Designing a nanobody against RecX

The target is regulatory protein RecX from Oceanospirillales: MTEQDVLLRRAAMDLLARREHSRKELHNKLRGRAEEPEVLEQVLDRLEEDNLLSDGRFVESFVRARIGKGHGPVRIRQELQQKGIAGEECQIALEEADVDWYELARDCRQRKFGQATPVDNRDRARQMRYLQYRGFEMDAINHAIRAYQD

The starting nanobody, numbered sequentially along its chain, is: EVQLVESGGGLVQAGDSLRLSCTASGRTSSFRPRAWFRQAPGKEREFVSVILTLFGRTDYADSVRGRFSISADSAKNTVYLQMNSLKPEDTAVYYCAVGAPGVRYDEVRDGKYAHWGQGTQVTVSS

Co-folded model of the target and the binder:
């Protein structure tokens, strides 16, 4: 084991001790410390073999946190892809999370704008734009906007 | 290459409990289901239980629901099948399996499985 291997592993472990990372995210944070790119890849491979680095645990943690912030599936997918999670794995994660996106969109609208439905068409468009920015699809957005009785 | 090793089988009396383990050697993916199947003499292999380890969702064959429980320990790359209230009709060779890439939740009972263990015998006497 080289001195570079030891330093990279220690830096990786410090980051992982704070939270889960995807392989791509950890790679990006450490690439500037690696004298040779292949050494970093070997360190990350060993961390995965030791189950200290896991895209799966990262995805679980990330998705739960984003649902808690009221983010929709379009935004969560885009963010996961930026972190190096393949599209098929993103789809699996969003399906397995078993989220009621209609209810989440409704809750998100109510927290931002209050219980009252939009007062006019301009207000409706403003609220729809916000929910789209949060990553919801149009069917969930329409559900969240309409007047609704329990 | 993923290799699966089952353990924990044996001979027990009706009403007893038994826990099977399935340890994977090599890297496994949280995005692929882990399942148990069983095959009794003269019968086709049948689905028993599955765990989707990403979020921990589970499913069970109707014949074992309420009696069997599947769980996972990702740190040990191991999946467990806790079998309670065993009946003679539970007698079979139990196989663990890893789903093929892309197997979805609604396909896990009939989906393709890419890697299989060698099996462990469970025998339940009256």
């Amino acid at each position: 084991m080289t001195e570079q291997d030891v330093l990279l592993r220690r830096a990786a472990m410090d980051l992982l001790a704070r939270r889960e990372h995807s392989r791509k995210e950890l790679h990006n944070k450490l690439r500037g410390r690696a004298e040779e790119p292949e050494v970093l890849e070997q360190v990350l491979d060993r961390l995965e073999e030791d189950n200290l680095l896991s895209d799966g645990r990262f995805v679980e943690s990330f998705v739960r946190a984003r649902i808690g912030k009221g983010h929709g599936p379009v935004r969560i997918r885009q963010e996961l892809q930026q972190k190096g999670i393949a599209g098929e794995e993103c789809q699996i994660a969003l399906e397995e999370a078993d989220v009621d996106w209609y209810e989440l969109a409704r809750d998100c609208r109510q927290r931002k704008f209050g219980q009252a439905t939009p007062v006019d068409n301009r207000d409706r468009a403003r609220q729809m734009r916000y929910l789209q920015y949060r990553g919801f699809e149009m069917d969930a957005i329409n559900h969240a906007i309409r007047a609704y009785q329990d | 290459e993923v290799q699966l090793v089952e353990s924990g089988g044996g001979l027990v009396q009706a009403g007893d409990s038994l826990r099977l383990s399935c340890t994977a050697s090599g890297r496994t993916s949280s995005f692929r289901p882990r399942a148990w199947f069983r095959q009794a003499p003269g019968k086709e292999r049948e689905f028993v239980s599955v765990i989707l380890t990403l979020f921990g969702r589970t499913d069970y064959a109707d014949s074992v629901r309420g009696r069997f429980s599947i769980s996972a320990d990702s740190a040990k790359n191991t999946v467990y099948l806790q079998m309670n209230s065993l009946k003679p009709e539970d007698t079979a060779v139990y196989y663990c399996a890893v789903g093929a890439p892309g197997v979805r939740y609604d396909e896990v009972r009939d989906g393709k499985y890419a890697h299989w263990g060698q099996g462990t015998q469970v025998t339940v006497s009256s």

All structures and binding effects described here are computed, not measured.

Q: Would you expect changing Phe31 to Trp in CDR1 and Arg57 to Glu in CDR2 to loosen the binder's hold?

A: Yes, the predicted hold loosens greatly, so the starting design stays. Phe31 rests against target Gly56, Val59, Glu89 and Ile92, while Arg57 lies against target Glu96 and Asp98. The variant has no reliable pose. Trp may be too bulky, and Glu may be repelled by its acidic neighbours.

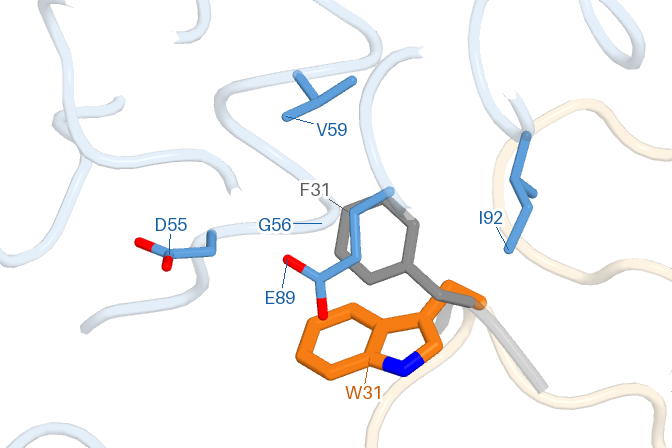
Phe31 to Trp is overlaid on the earlier pose, with the old side chain gray, the new one orange, and target residues including Val59 and Ile92 blue. These views use one predicted model apiece and draw its polar contacts as dashes; the description keeps to bonds found in a majority of the models.

Q: How does a binder with Phe31 to Asn and, in CDR3, Arg104 to Ser compare with the best design so far?

A: It is predicted to fall far short, and cannot be placed with confidence. Small, polar Asn probably cannot replace the ring's packing. Arg104 only grazes target Glu95, but its charge may suit this acidic surface.

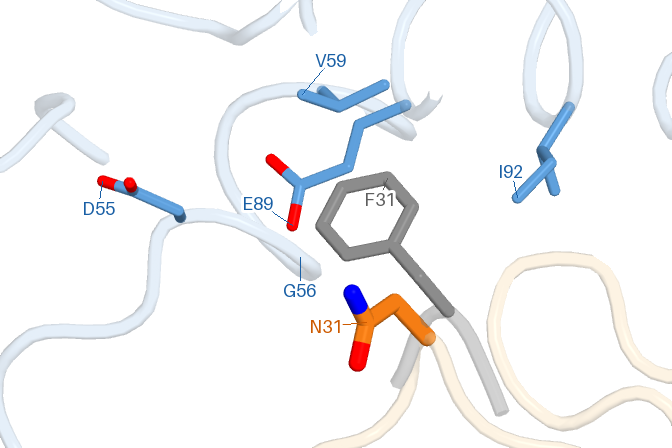
Phe31 to Asn is overlaid on the earlier pose beside target Gly56, Val59 and Ile92.

Q: Do the CDR3 changes Gly102 to Asn and Arg104 to Tyr push the binder's affinity up or down?

A: Far down, by prediction. The backbone of Gly102 hydrogen-bonds to target Glu88, whereas the variant finds no dependable pose. The loop may need glycine's flexibility, arginine's charge, or both.

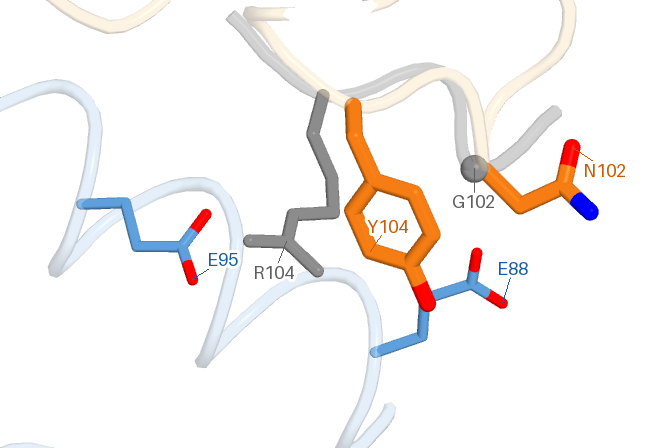
Gly102 to Asn and Arg104 to Tyr are overlaid on the earlier pose near target Glu88 and Glu95.

Q: What is the binding outcome of Leu52 to Ile with Phe55 to Asp, both in the binder's CDR2?

A: A large predicted reduction, with no trustworthy pose. Leu52 touches target Glu96. Phe55 nestles between helical stretches of the target, against Glu60, Val63 and Arg64 on one side and Ala93, Glu96 and Ala97 on the other. Asp likely gives up that packing and brings negative charge among glutamates.

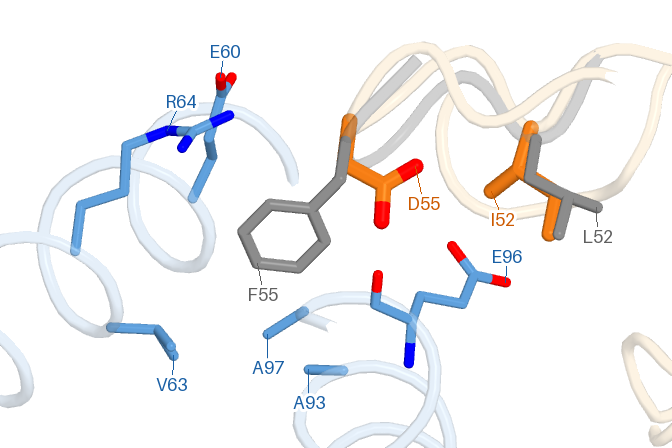
Leu52 to Ile and Phe55 to Asp are overlaid on the earlier pose by target Glu60, Val63 and Glu96.

Q: By your best estimate, does Ser30 to His in CDR1 with Gly102 to His strengthen, weaken or preserve the nanobody's binding?

A: It weakens binding, by the computed estimate. Ser30 only brushes target Ser54 and Gly56, while His30 hydrogen-bonds to the former and leans on the latter. His102 touches and hydrogen-bonds to target Glu88. These closer contacts do not explain the decline.

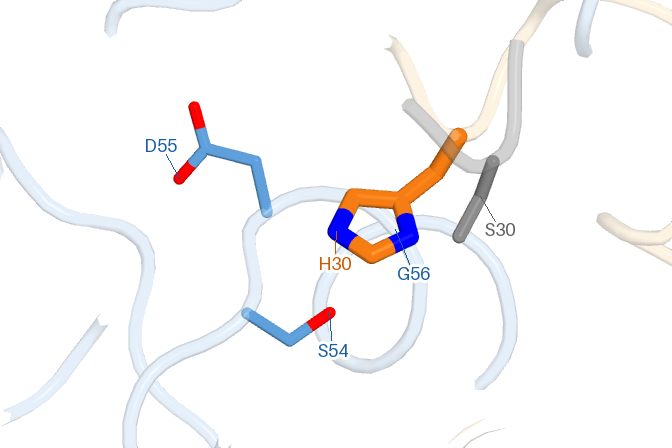
Ser30 to His is shown with target Ser54, Asp55 and Gly56.

Q: Would you expect Leu54 to Gln and Phe55 to Trp, both in CDR2, to loosen the binder's hold?

A: Yes, the modelled hold is far looser, and the pose is uncertain. Leu54 sits against target Gly56, Val59 and Ala93, a nonpolar patch that probably suits Gln poorly. Trp may also overfill the space that Phe55 occupies.

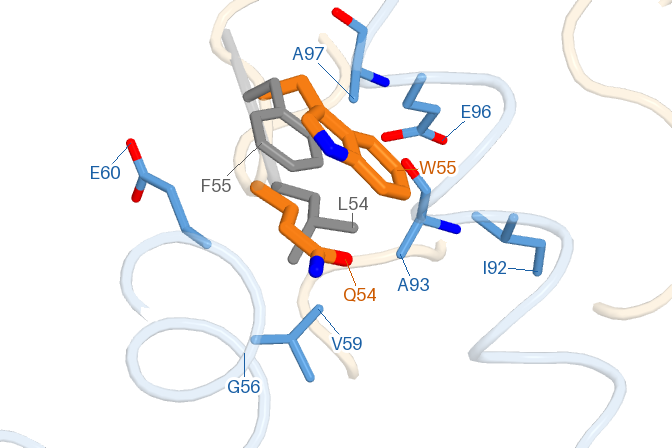
Leu54 to Gln and Phe55 to Trp are overlaid on the earlier pose near target Val59, Ala93 and Glu96.

Q: How does a binder with Arg27 to Ser in CDR1 and Phe55 to Trp compare with the best design so far?

A: It is predicted to do far worse, with no convincing pose. Ser cannot keep the salt bridge from Arg27 to target Glu48, though it removes a like charge near target Arg23. Both variants with Trp55 fare badly, but neither tests it alone.

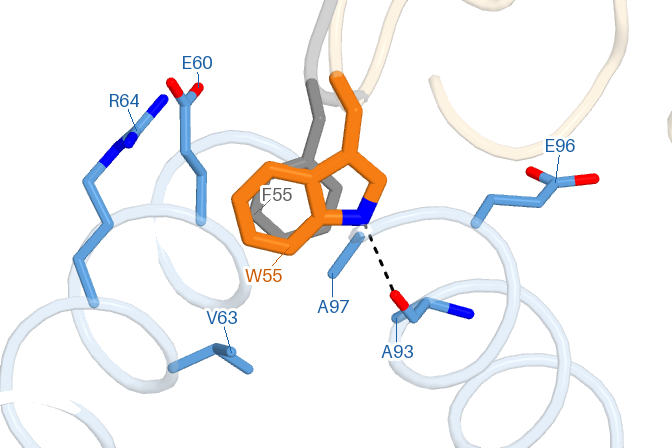
Phe55 to Trp is shown with target Val63, Arg64 and Ala93.

Q: In your opinion, does Phe31 to Asn with Leu52 to Tyr move the binder's affinity up or down?

A: Sharply down, in the prediction, and no clear pose emerges. Asn again removes the ring that meets target Val59 and Ile92, while Tyr may crowd the place where Leu52 meets target Glu96.

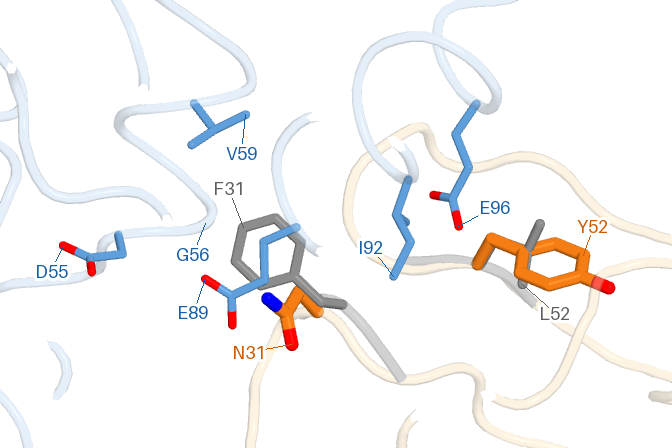
Phe31 to Asn and Leu52 to Tyr are overlaid on the earlier pose by target Val59, Ile92 and Glu96.

Q: What happens to binding when the nanobody takes Phe55 to His and Arg57 to Leu?

A: A large computed reduction. The binder adopts a different pose, in which neither new residue keeps steady contact with the target. The packing of Phe55 is gone, as is the hydrogen bond from Arg57 to the backbone of target Glu95, suggesting that one or both help anchor CDR2.

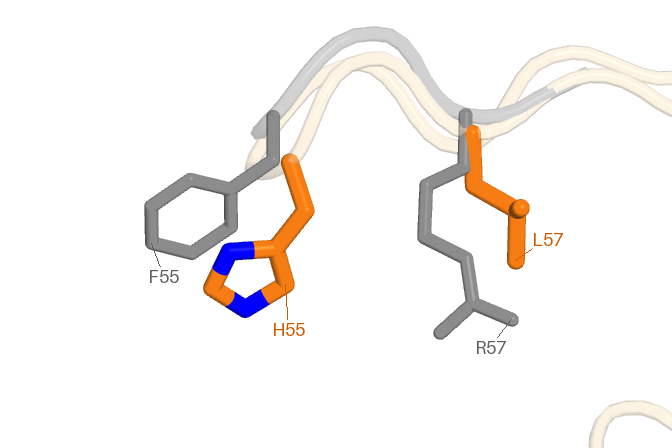
Phe55 to His and Arg57 to Leu are shown with the old binder overlaid on the new pose and no target residue near enough to draw.

Q: Would you estimate that Phe31 to Pro with Leu52 to Arg strengthens, weakens or preserves the nanobody's binding?

A: It weakens binding greatly, by this prediction, leaving the pose unresolved. Pro removes the aromatic ring and may distort CDR1. Arg52 might seem a natural partner for target Glu96, but any such attraction fails to rescue this pair.

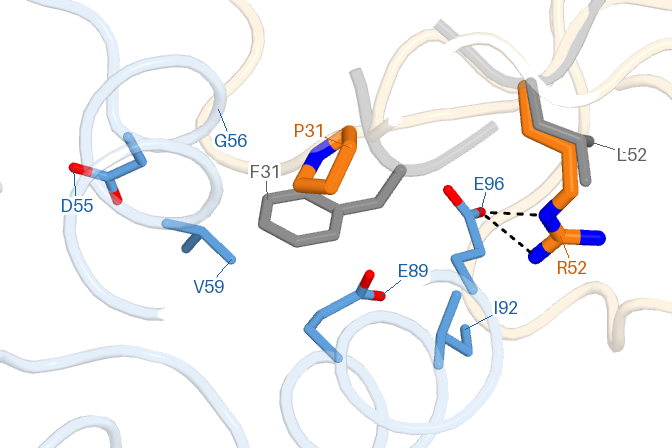
Phe31 to Pro and Leu52 to Arg are shown with target Val59, Ile92 and Glu96.

Q: Would you expect Leu54 to Tyr and Arg57 to Thr to loosen the binder's hold?

A: Yes, the predicted hold is much looser, with no reliable placement. Tyr may be too large for the patch around target Val59 and Ala93, and Thr lacks arginine's reach and charge beside target Glu96 and Asp98.

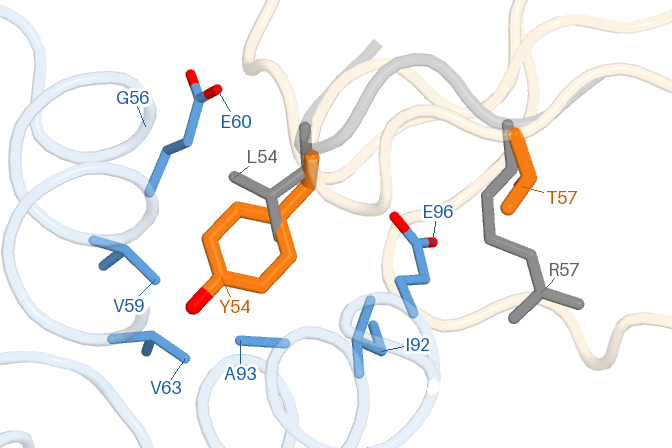
Leu54 to Tyr and Arg57 to Thr are overlaid on the earlier pose near target Val59, Ala93 and Glu96.

Q: How does a binder with Phe55 to Tyr and, in CDR3, Tyr105 to Arg compare with the best design so far?

A: It is predicted to do better, and both changes carry forward. Tyr105 has no lasting contact, whereas Arg105 forms a salt bridge with target Asp98. Tyr55 hydrogen-bonds to the backbone of target Ala93 but loses touch with target Val63 and Arg64. Binder Arg57 shifts its hydrogen bond to the backbone of target Ala97, and binder Ser74 loses its bond to target Asn51. The added charge plausibly helps, though neither change is tested alone.

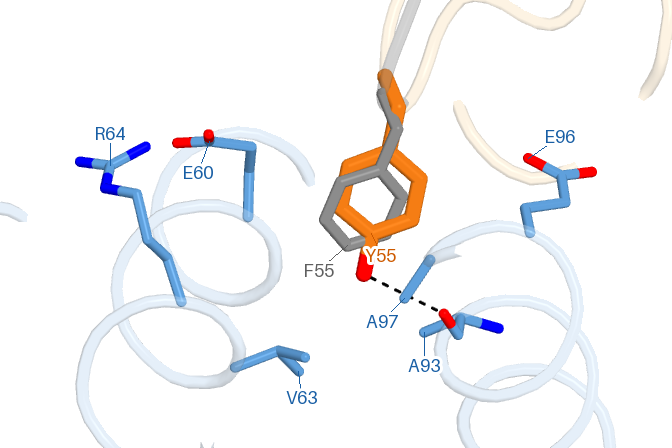
Phe55 to Tyr is shown with target Glu60, Ala93, Glu96 and Ala97.

Q: Do Tyr55 to Phe and, in CDR3, Asp110 to Pro push the binder's affinity up or down?

A: Up, by prediction, making this the best design so far. The restored Phe55 regains target Val63 and Arg64, and its backbone hydrogen-bonds to target Glu60. Binder Arg105 switches its salt bridge to target Glu96, and binder Phe31 trades target Ile92 for Asp55. Neither Asp110 nor Pro110 steadily touches the target, so any benefit there is probably indirect, perhaps a stiffer loop or less negative charge.

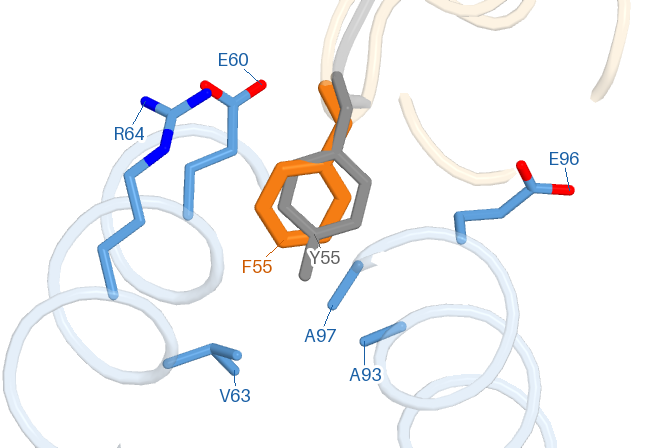
Tyr55 to Phe is shown with target Glu60, Val63, Arg64 and Ala93.

Q: What is the binding outcome of Phe31 to Arg with Arg105 to Tyr in the nanobody?

A: A steep predicted reduction with no credible pose, so neither change is kept. Tyr105 cannot form the salt bridge to target Glu96. Arg31 probably replaces the ring poorly against target Gly56 and Val59, even with target Asp55 and Glu89 nearby.

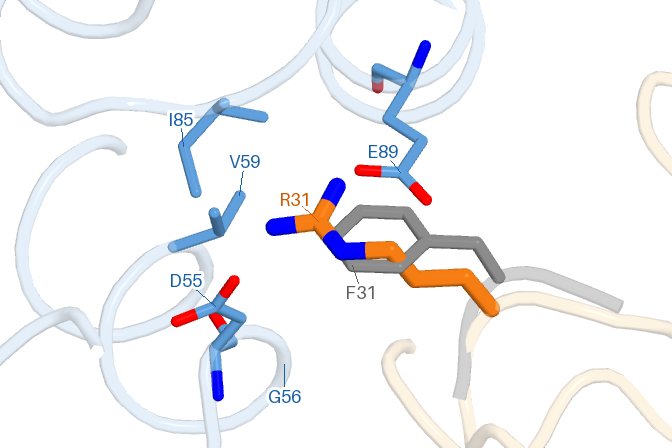
Phe31 to Arg is overlaid on the earlier pose beside target Asp55, Val59 and Glu89.

Q: By your estimate, does Ser29 to Ile in CDR1 with Phe55 to Leu strengthen, weaken or preserve the nanobody's binding?

A: It weakens binding severely, by the computed estimate, and the pose becomes doubtful. Ser29 only skims target Glu89, so suspicion falls on Leu55, which is hydrophobic but lacks the broad, flat ring. An effect of Ile29 cannot be excluded.

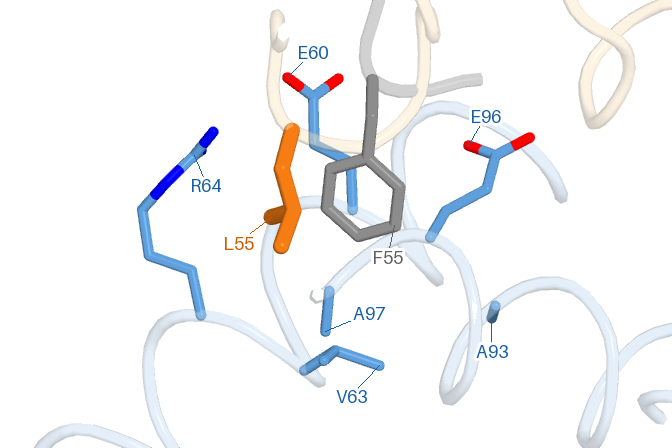
Phe55 to Leu is shown with target Val63, Arg64, Ala93 and Ala97.

Q: Would you expect Gly102 to Asn and Arg104 to Ile to loosen the binder's hold?

A: Yes, the predicted hold loosens greatly, and no firm pose remains. In the best design so far, Gly102 hardly meets target Glu88, but Arg104 forms salt bridges with target Glu88 and Glu95 and lies against target Ile92. Ile cannot make those bridges, and Asn may strain the loop.

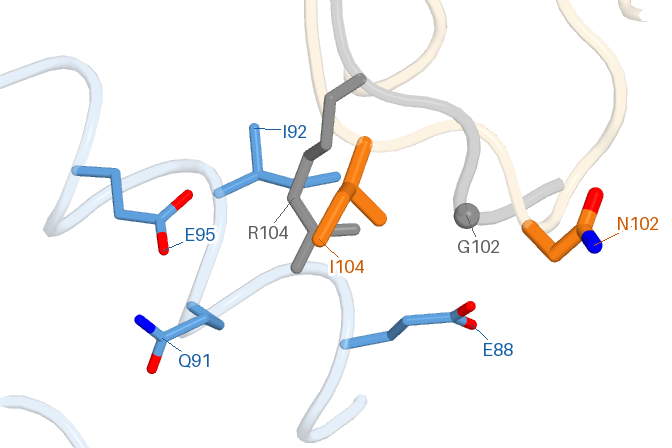
Gly102 to Asn and Arg104 to Ile are shown with target Glu88, Ile92 and Glu95.

The best design overall differs from the start by Tyr105 to Arg and Asp110 to Pro, and is predicted to bind far better, with a confidently modelled interface: EVQLVESGGGLVQAGDSLRLSCTASGRTSSFRPRAWFRQAPGKEREFVSVILTLFGRTDYADSVRGRFSISADSAKNTVYLQMNSLKPEDTAVYYCAVGAPGVRRDEVRPGKYAHWGQGTQVTVSS

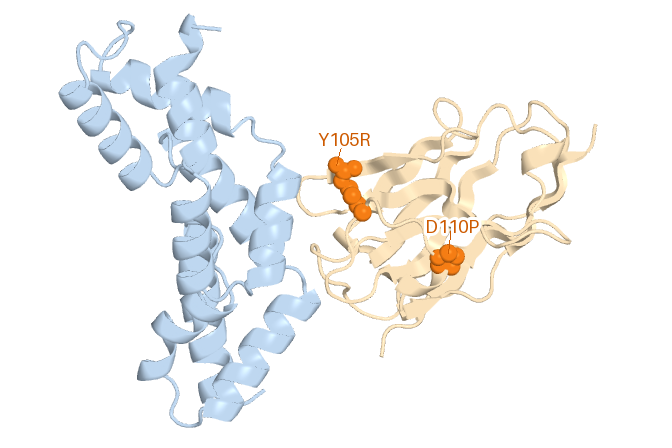
The final complex is shown with the target pale blue, the binder pale orange, and the changed binder side chains Arg105 and Pro110 as orange spheres.

The predictions favor a binder with a snug hydrophobic centre and a positively charged rim. Binder Phe31, Leu54 and Phe55 cover the target's helical surface around Gly56, Val59, Val63 and Ala93, with binder Leu52 alongside. At the rim, binder Arg104 pairs with target Glu88 and Glu95, binder Arg57 and Arg105 engage target Glu96, and binder Arg27 meets target Glu48 and Asn51. In CDR3, the favored design keeps Gly102 and combines Arg105 with Pro110.

The predictions argue against making the central side chains smaller, much bulkier or charged, and against removing the rim arginines. Because every variant pairs two changes, these preferences are firmer as an overall pattern than at any single position.